The starting design is an 81-residue helical minibinder that lies against an SRPBCC family protein from Actinomycetes, with its third helix supplying most of the interface. The target sequence may represent a single domain of that protein.

Target: MIELGSRERRQPPPPHIVWESLTEPRRPGGRQWLDLRPDEVEPRILRAVEPELVVWSSLWPERPDDEIRFDIRPTEDGGCALRWTLLTPAEAPEQAVIGRLRHRLNFLINARLRFSFGQ

Starting design: MKEKVRREIFEILKEEGLYSYDEELVDDVVEIAAEAAEKAKSGADYYEILYDAAYYLAFRPLYENGLEEIRALLLDYVESN

Modelled complex:
């Protein structure tokens, strides 16, 4: 698989909280953060190793074989560093498409998920 | 560069169906986005910056620290990797 992009940011809660949010984004009683567009699909959990790894299937029907890897590591402040990595087994798409897909992950993870943990 | 970036951000808002956005921040966000886009190292970085800027305008409440937060986010494309 080839990497189309990645970004790492700090998240306030410890690794197991982030891991739970990524493996059970629709959990009853939880804050609803996974704000998918009408043309996006629910990810399946392809692999999970608590608390450090989650791999999602693609959110995009036009790119069904892409994968989204999340790496979670603890930080000394009691939170964690969360890295998303967008992976494809196919040929890389046009740069504009890559930019749009990277943006979608930034929004979902670094705005929506991040906000779900509080201000 | 600013006029081009402004036009493209509004095209993204339209294409994404984001009709409710923070009009008071448009000029500031466009200026920050244009600065970052001018330094973009690839087409992917360029478009990612414009989409992030458009979404910031539409979803401003999700960005607690305002312009400082969006500036750090957008300029990260040119400083890291």
């Amino acid at each position: 698989m080839i990497e189309l992009g990645s970004r790492e940011r700090r998240q306030p809660p410890p690794p197991h909280i982030v891991w739970e949010s990524l493996t059970e984004p629709r959990r009853p009683g939880g804050r609803q953060w996974l704000d998918l567009r009408p043309d996006e699909v629910e990810p399946r959990i392809l692999r999970a190793v608590e608390p450090e790894l989650v791999v999602w299937s693609s959110l995009w029907p036009e790119r069904p074989d892409d994968e989204i890897r999340f790496d979670i590591r603890p930080t000394e402040d009691g939170g964690c560093a969360l890295r998303w990595t967008l992976l494809t087994p196919a040929e890389a798409p046009e740069q504009a498409v890559i930019g749009r897909l990277r943006h979608r992950l930034n929004f979902l993870i670094n705005a929506r998920l991040r906000f779900s943990f509080g201000q | 560069m600013k006029e081009k970036v402004r036009r493209e951000i509004f095209e993204i808002l339209k294409e994404e169906g984001l009709y409710s956005y923070d009009e008071e921040l448009v000029d500031d966000v466009v200026e920050i986005a244009a600065e970052a886009a001018e330094k973009a190292k690839s087409g992917a970085d360029y478009y990612e910056i414009l989409y992030d800027a458009a979404y910031y305008l539409a979803f401003r409440p999700l960005y607690e620290n305002g312009l400082e937060e969006i500036r750090a986010l957008l300029l990260d494309y040119v400083e890291s990797n």

All structures and outcomes described here come from prediction, and none from measurement.

Along helix 3, binder residues from Ala44 to Leu62 follow a helical stretch of the target from Gln95 to Phe115. From helix 4, Asp76 and Tyr77 reach the target strand bearing Arg7 and Arg9, while Glu16 of helix 1 pairs with the target's loop residue Arg37. Each round alters the incumbent, the best design so far, and is judged against it.

Round 1 tests A44Y in helix 3, where the alanine rests on target Ile98 and makes a backbone hydrogen bond to Gln95. The prediction is a much worse binder. The variant cannot be placed reliably on the target, and a plausible reason is that a tyrosine ring needs more room than this close approach allows.

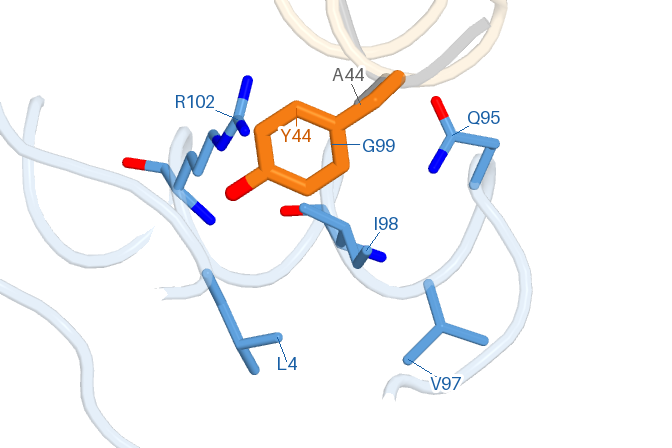
A44Y overlaid on the incumbent's pose near target Gln95, Ile98 and Arg102, with the old side chain in gray, the new one in orange and target residues in blue. In every panel, a dashed line is a polar contact in that particular model; some don't hold up in repeat predictions, and the text doesn't count them.

Round 2 makes D52R, replacing a helix 3 aspartate that hydrogen-bonds to target His103. The predicted outcome is a large loss of affinity. No dependable model of the complex emerges, but the change puts a positive charge near target Arg7 and Arg102, where repulsion is likely.

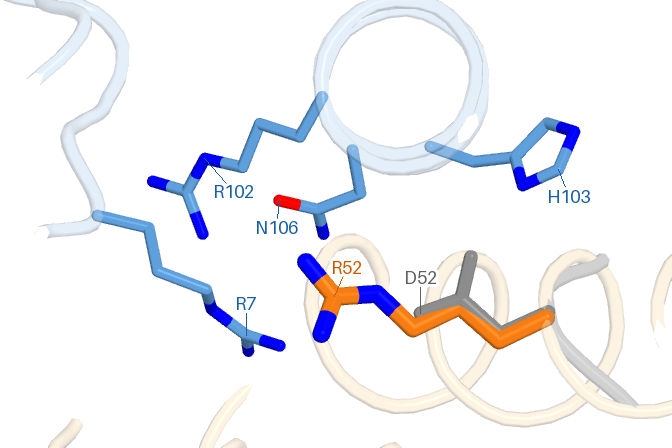
D52R overlaid on the incumbent's pose, with target Arg7, Arg102, His103 and Asn106.

In round 3 the change is E48D. Binder Glu48, in helix 3, forms salt bridges with target Arg7 and Arg102, hydrogen-bonds to Asn106 and lies against Gly99, Arg102 and His103. The variant is predicted to bind the target worse, and its placement is uncertain. Aspartate keeps the charge but is one methylene shorter, which suggests that reach matters here.

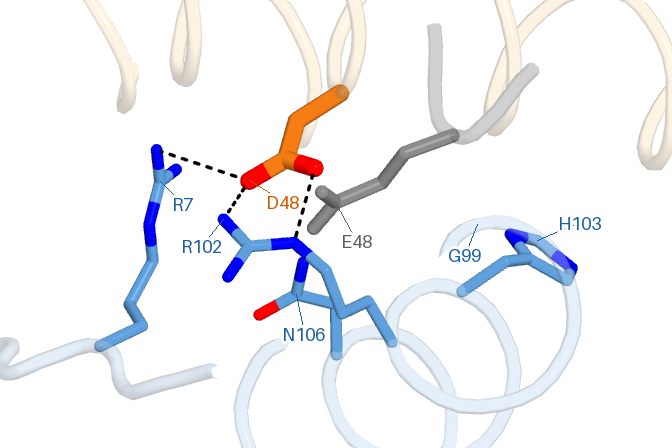
E48D among target Arg7, Gly99, Arg102, His103 and Asn106.

Round 4 introduces L62R at the end of helix 3, where the leucine nestles against target Phe107 and Phe115. The change seems to hurt predicted binding badly. The arginine's contacts are unresolved, though a charged group is probably a poor substitute for hydrocarbon on this nonpolar patch.

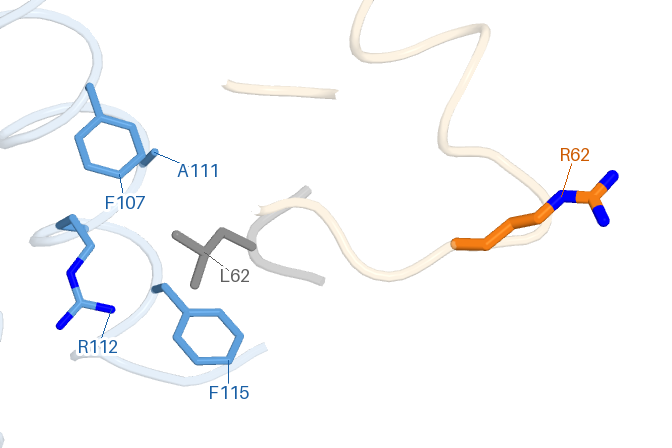
L62R overlaid on the incumbent's pose, with target Phe107, Ala111, Arg112 and Phe115.

Round 5 returns to binder Asp52, the hydrogen-bond partner of target His103, with D52L. The computed strength of binding shrinks, and no trustworthy pose results. Since a neutral side chain also does worse, repulsion alone cannot explain this position. Both leucine and arginine presumably forfeit the carboxylate's interactions, with arginine paying a further price for its charge.

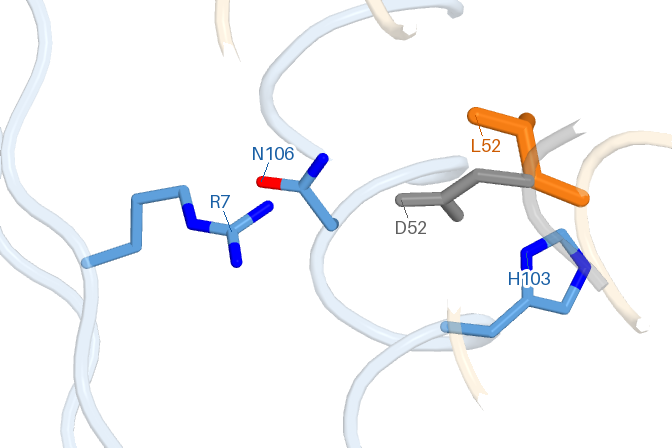
D52L beside target Arg7, His103 and Asn106.

Round 6 tests Y55Q. This helix 3 tyrosine lays its ring against target His103 and Phe107 and hydrogen-bonds to Arg37. The result is a far worse predicted binder, with no settled position on the target. Glutamine can form hydrogen bonds, so the broad aromatic surface may be what is missed.

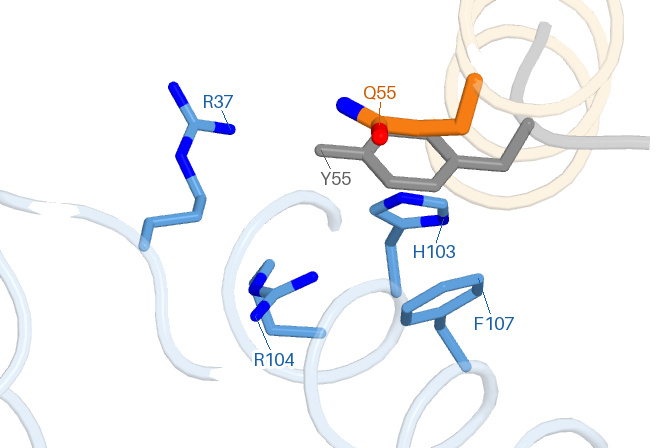
Y55Q with target Arg37, His103, Arg104 and Phe107.

Round 7 makes L62Y, exchanging the leucine that contacts target Phe107 and Phe115. The predicted outcome is essentially no change in affinity, so the starting design remains the incumbent. Tyr62 keeps the contact with Phe115 and trades Phe107 for Arg112. Elsewhere, binder Asp52 gains a hydrogen bond to target Asn106, Glu64 a salt bridge to target Arg114 and Leu73 a backbone hydrogen bond to target Arg7, while binder Asp76 loses its salt bridge to Arg7. Taken with L62R, this suggests that the site accepts bulky, uncharged side chains of different shapes.

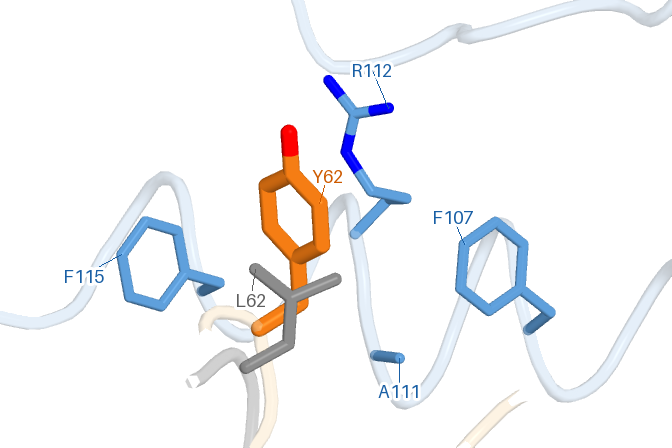
L62Y with target Phe107, Ala111, Arg112 and Phe115.

Round 8 combines E16Y+E64L. Binder Glu16 holds target Arg37 through a salt bridge and a backbone hydrogen bond, whereas Glu64, in a binder loop, only grazes target Gln119. The variant is expected to bind the target far worse, and its interface cannot be modelled with confidence. Losing the Arg37 pairing is a reasonable explanation, but both changes remove negative charge and neither is tested alone.

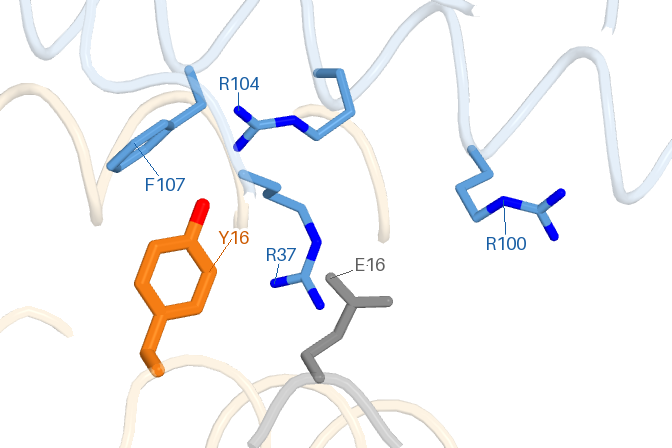
E16Y overlaid on the incumbent's pose, with target Arg37, Arg100, Arg104 and Phe107.

Round 9 tries A44K at the alanine that sits against target Gln95 and Ile98. The change seems to hurt greatly, with predicted binding much weaker and the pose undetermined. Lysine's charge may be unwelcome near target Arg102, but its extra size, which it shares with tyrosine, is the simpler explanation.

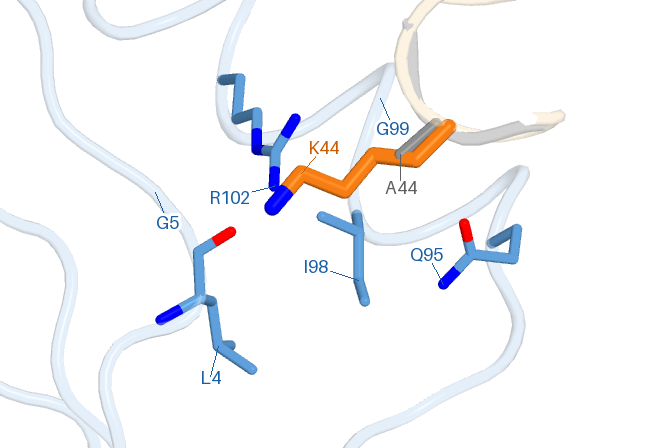
A44K overlaid on the incumbent's pose, with target Gln95, Ile98, Gly99 and Arg102.

In round 10, Y51S replaces a helix 3 tyrosine that leans on target Arg100 and His103. The modelled strength of binding shrinks sharply. No reliable contacts can be assigned, but serine is probably too small to cover the arginine and histidine surfaces as the ring does.

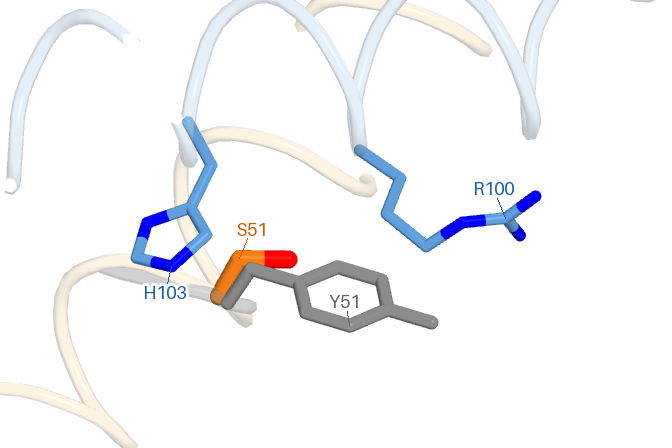
Y51S overlaid on the incumbent's pose, with target Arg100 and His103.

Round 11 tests Y55I at the tyrosine that engages target Arg37, His103 and Phe107. The prediction is a much worse binder whose docking is unclear. Neither polar glutamine nor nonpolar isoleucine stands in for tyrosine, which points to a need for its flat ring, its hydroxyl or both.

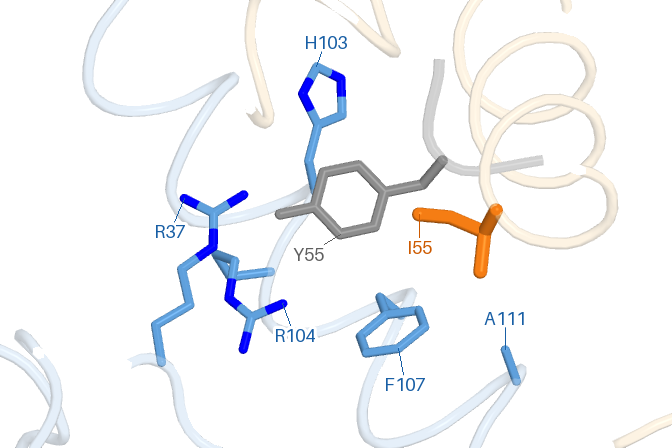
Y55I with target Arg37, His103, Phe107 and Ala111.

Round 12 makes A72E in helix 4, where the alanine has no lasting contact with the target. The predicted outcome is a gain of affinity, and the variant becomes the incumbent. Glu72 forms a salt bridge and a backbone hydrogen bond with target Arg9. Binder Asp52 also gains a hydrogen bond to target Asn106, Leu62 a contact with target Ala111 and Leu73 a backbone hydrogen bond to target Arg7, although binder Asp76 gives up its salt bridge to Arg7. The benefit most likely comes from placing an acid within reach of the arginine-bearing strand.

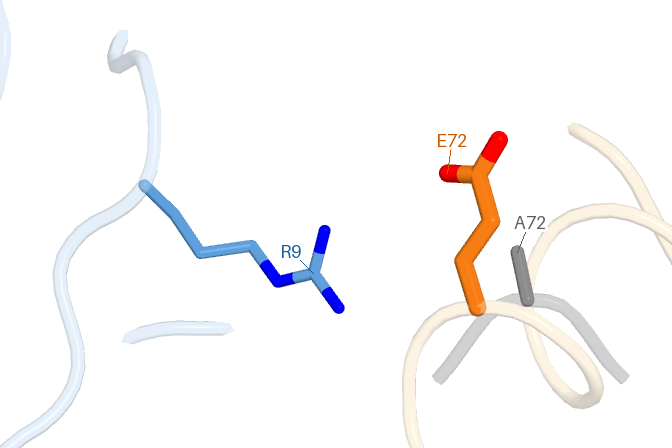
A72E and target Arg9.

Round 13 adds A44L+E48N to the A72E incumbent. Here binder Ala44 touches target Gln95 and Ile98, while Glu48 pairs with target Arg102, hydrogen-bonds to Asn106 and lies against Gly99 and His103. The variant is predicted to bind the target far worse and has no convincing pose. Added bulk at position 44 and a shorter, neutral side chain at position 48 could each be responsible, and their effects cannot be separated.

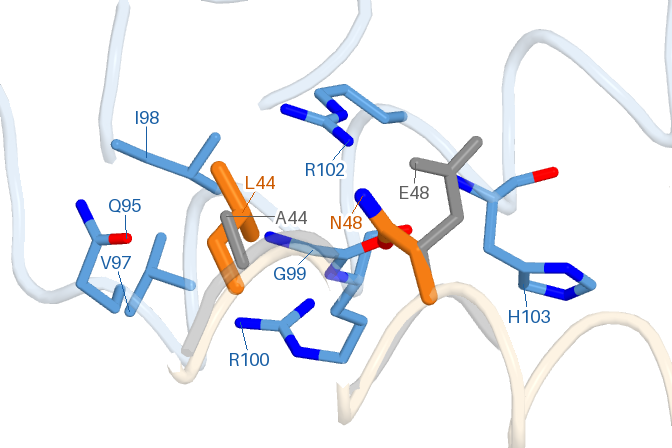
A44L+E48N overlaid on the incumbent's pose, with target Gln95, Ile98, Gly99, Arg102 and His103.

Round 14 changes the same glutamate, the partner of target Arg102 and Asn106, on its own with E48K. The change seems to hurt computed binding severely, leaving the lysine's contacts unknown. Reversing the charge probably turns attraction to Arg102 into repulsion. All the replacements at this position are consistent with a need for both the charge and the length of glutamate.

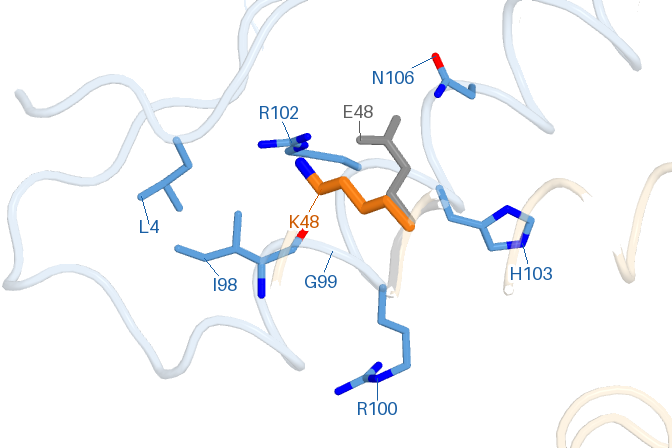
E48K overlaid on the incumbent's pose, with target Gly99, Arg102, His103 and Asn106.

Round 15 combines A44Y+L73Q. Binder Ala44 abuts target Gln95 and Ile98, and Leu73 in helix 4 rests against target Arg7 and makes a backbone hydrogen bond to it. The predicted strength of binding falls steeply, and the complex is poorly defined. A44Y alone does comparable harm in round 1 and may be sufficient here, so little can be concluded about Gln73.

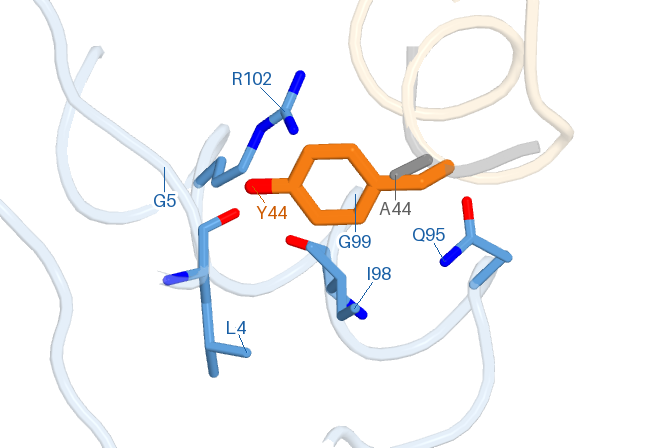
A44Y overlaid on the incumbent's pose, with target Leu4, Gln95, Ile98 and Arg102.

Round 16 tests Y77V in helix 4, where the incumbent's tyrosine lies against target Arg7. The prediction is a far better binder, and the new incumbent carries A72E+Y77V. Val77 only brushes Arg7, but binder Asp76 recovers its salt bridge to that arginine. Binder Glu48 and Asp52 lose their hydrogen bonds to target Asn106, and Glu72 loses its backbone hydrogen bond to target Arg9. These contacts do not readily explain so large a gain. One possibility is that removing the ring lets helix 4 settle more comfortably around Arg7.

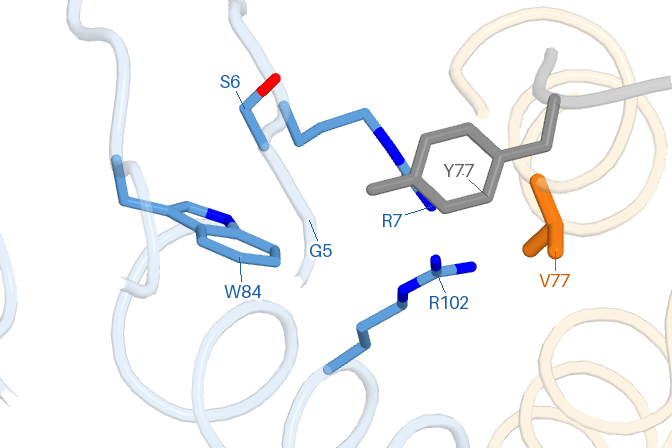
Y77V with target Gly5, Ser6, Arg7, Trp84 and Arg102.

Round 17 makes S20N at a binder loop serine with no persistent target contact. The predicted outcome is no appreciable change in affinity, and the incumbent keeps its serine. Asn20 also stays clear of the target, so this swap of small polar residues probably has little to act on.

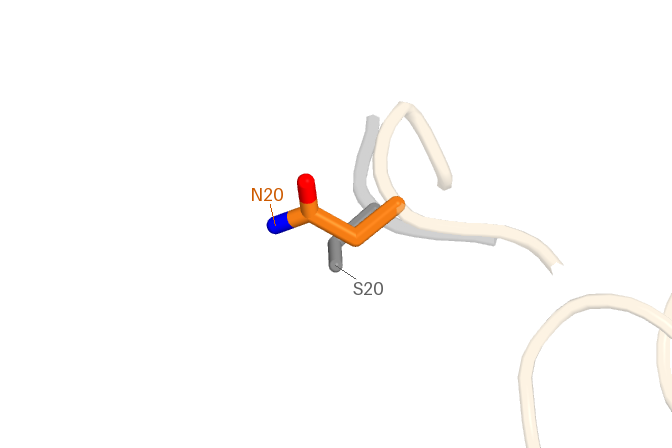
S20N, with no target residue near enough to be drawn.

Round 18 combines N65G+E69G, in the binder loop after helix 3 and in helix 4, respectively. Neither original residue touches the target consistently. The variant is predicted to bind the target better and becomes the incumbent. The glycines make no steady contacts either, but binder Asp52 gains a salt bridge to target Arg7, and binder Leu73 gains a backbone hydrogen bond to Arg7 and a contact with Arg9. The effect appears indirect, perhaps because a more flexible backbone lets helix 4 adjust against the strand, and neither change can be credited alone.

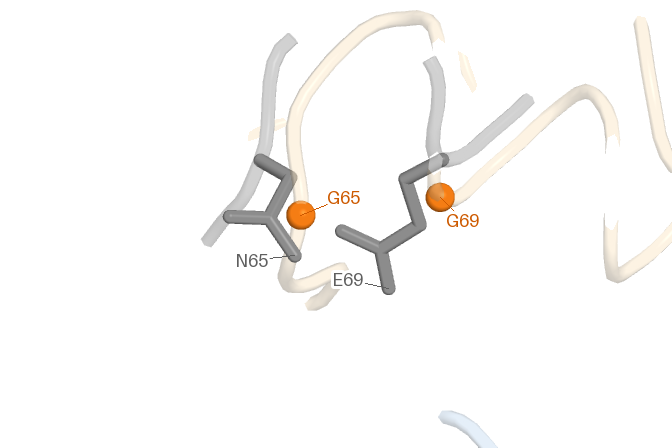
N65G+E69G, with no target residue near enough to be drawn.

The best design overall carries N65G+E69G+A72E+Y77V. It is predicted to bind far better than the starting design, and its interface is modelled with confidence.

Final design: MKEKVRREIFEILKEEGLYSYDEELVDDVVEIAAEAAEKAKSGADYYEILYDAAYYLAFRPLYEGGLEGIRELLLDVVESN

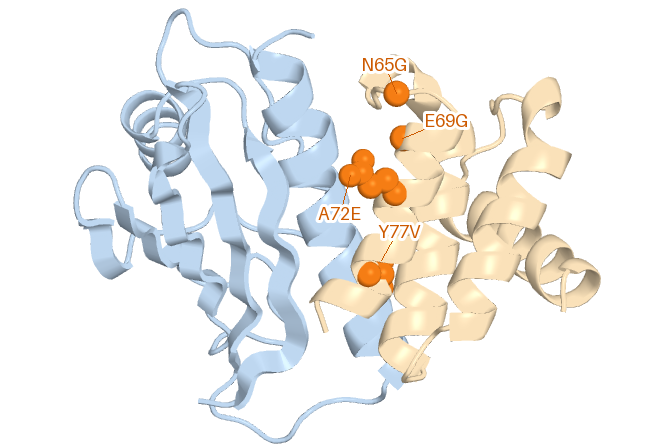
The whole final complex, with the target in pale blue, the binder in pale orange and the side chains that differ from the start as orange spheres.

The predictions favor a binder that meets this target's arginines with acids and covers its helical face with aromatic and nonpolar side chains. In the final model, binder Glu48 pairs with target Arg7 and Arg102, and binder Asp52 engages target Arg7 and His103. Both are preferred to every replacement tried. Binder Glu72 and Asp76 extend the acidic surface along the target strand at Arg9 and Arg7. Binder Glu16, Asp45 and Glu64 pair with target Arg37, Arg102 and Arg114, respectively, although their individual contributions are untested.

For packing, the predictions favor a small residue at binder position 44 against target Ile98, tyrosines at 51 and 55 over target Arg100, His103 and Phe107, and leucine or tyrosine at 62 beside target Phe115. They prefer valine to tyrosine at binder position 77, and they favor glycines at 65 and 69 as a pair. They argue against bulk at 44, a shortened acid at 48, loss of the acid at 52, loss of the tyrosine at 51 or 55, and positive charge at 48, 52 or 62.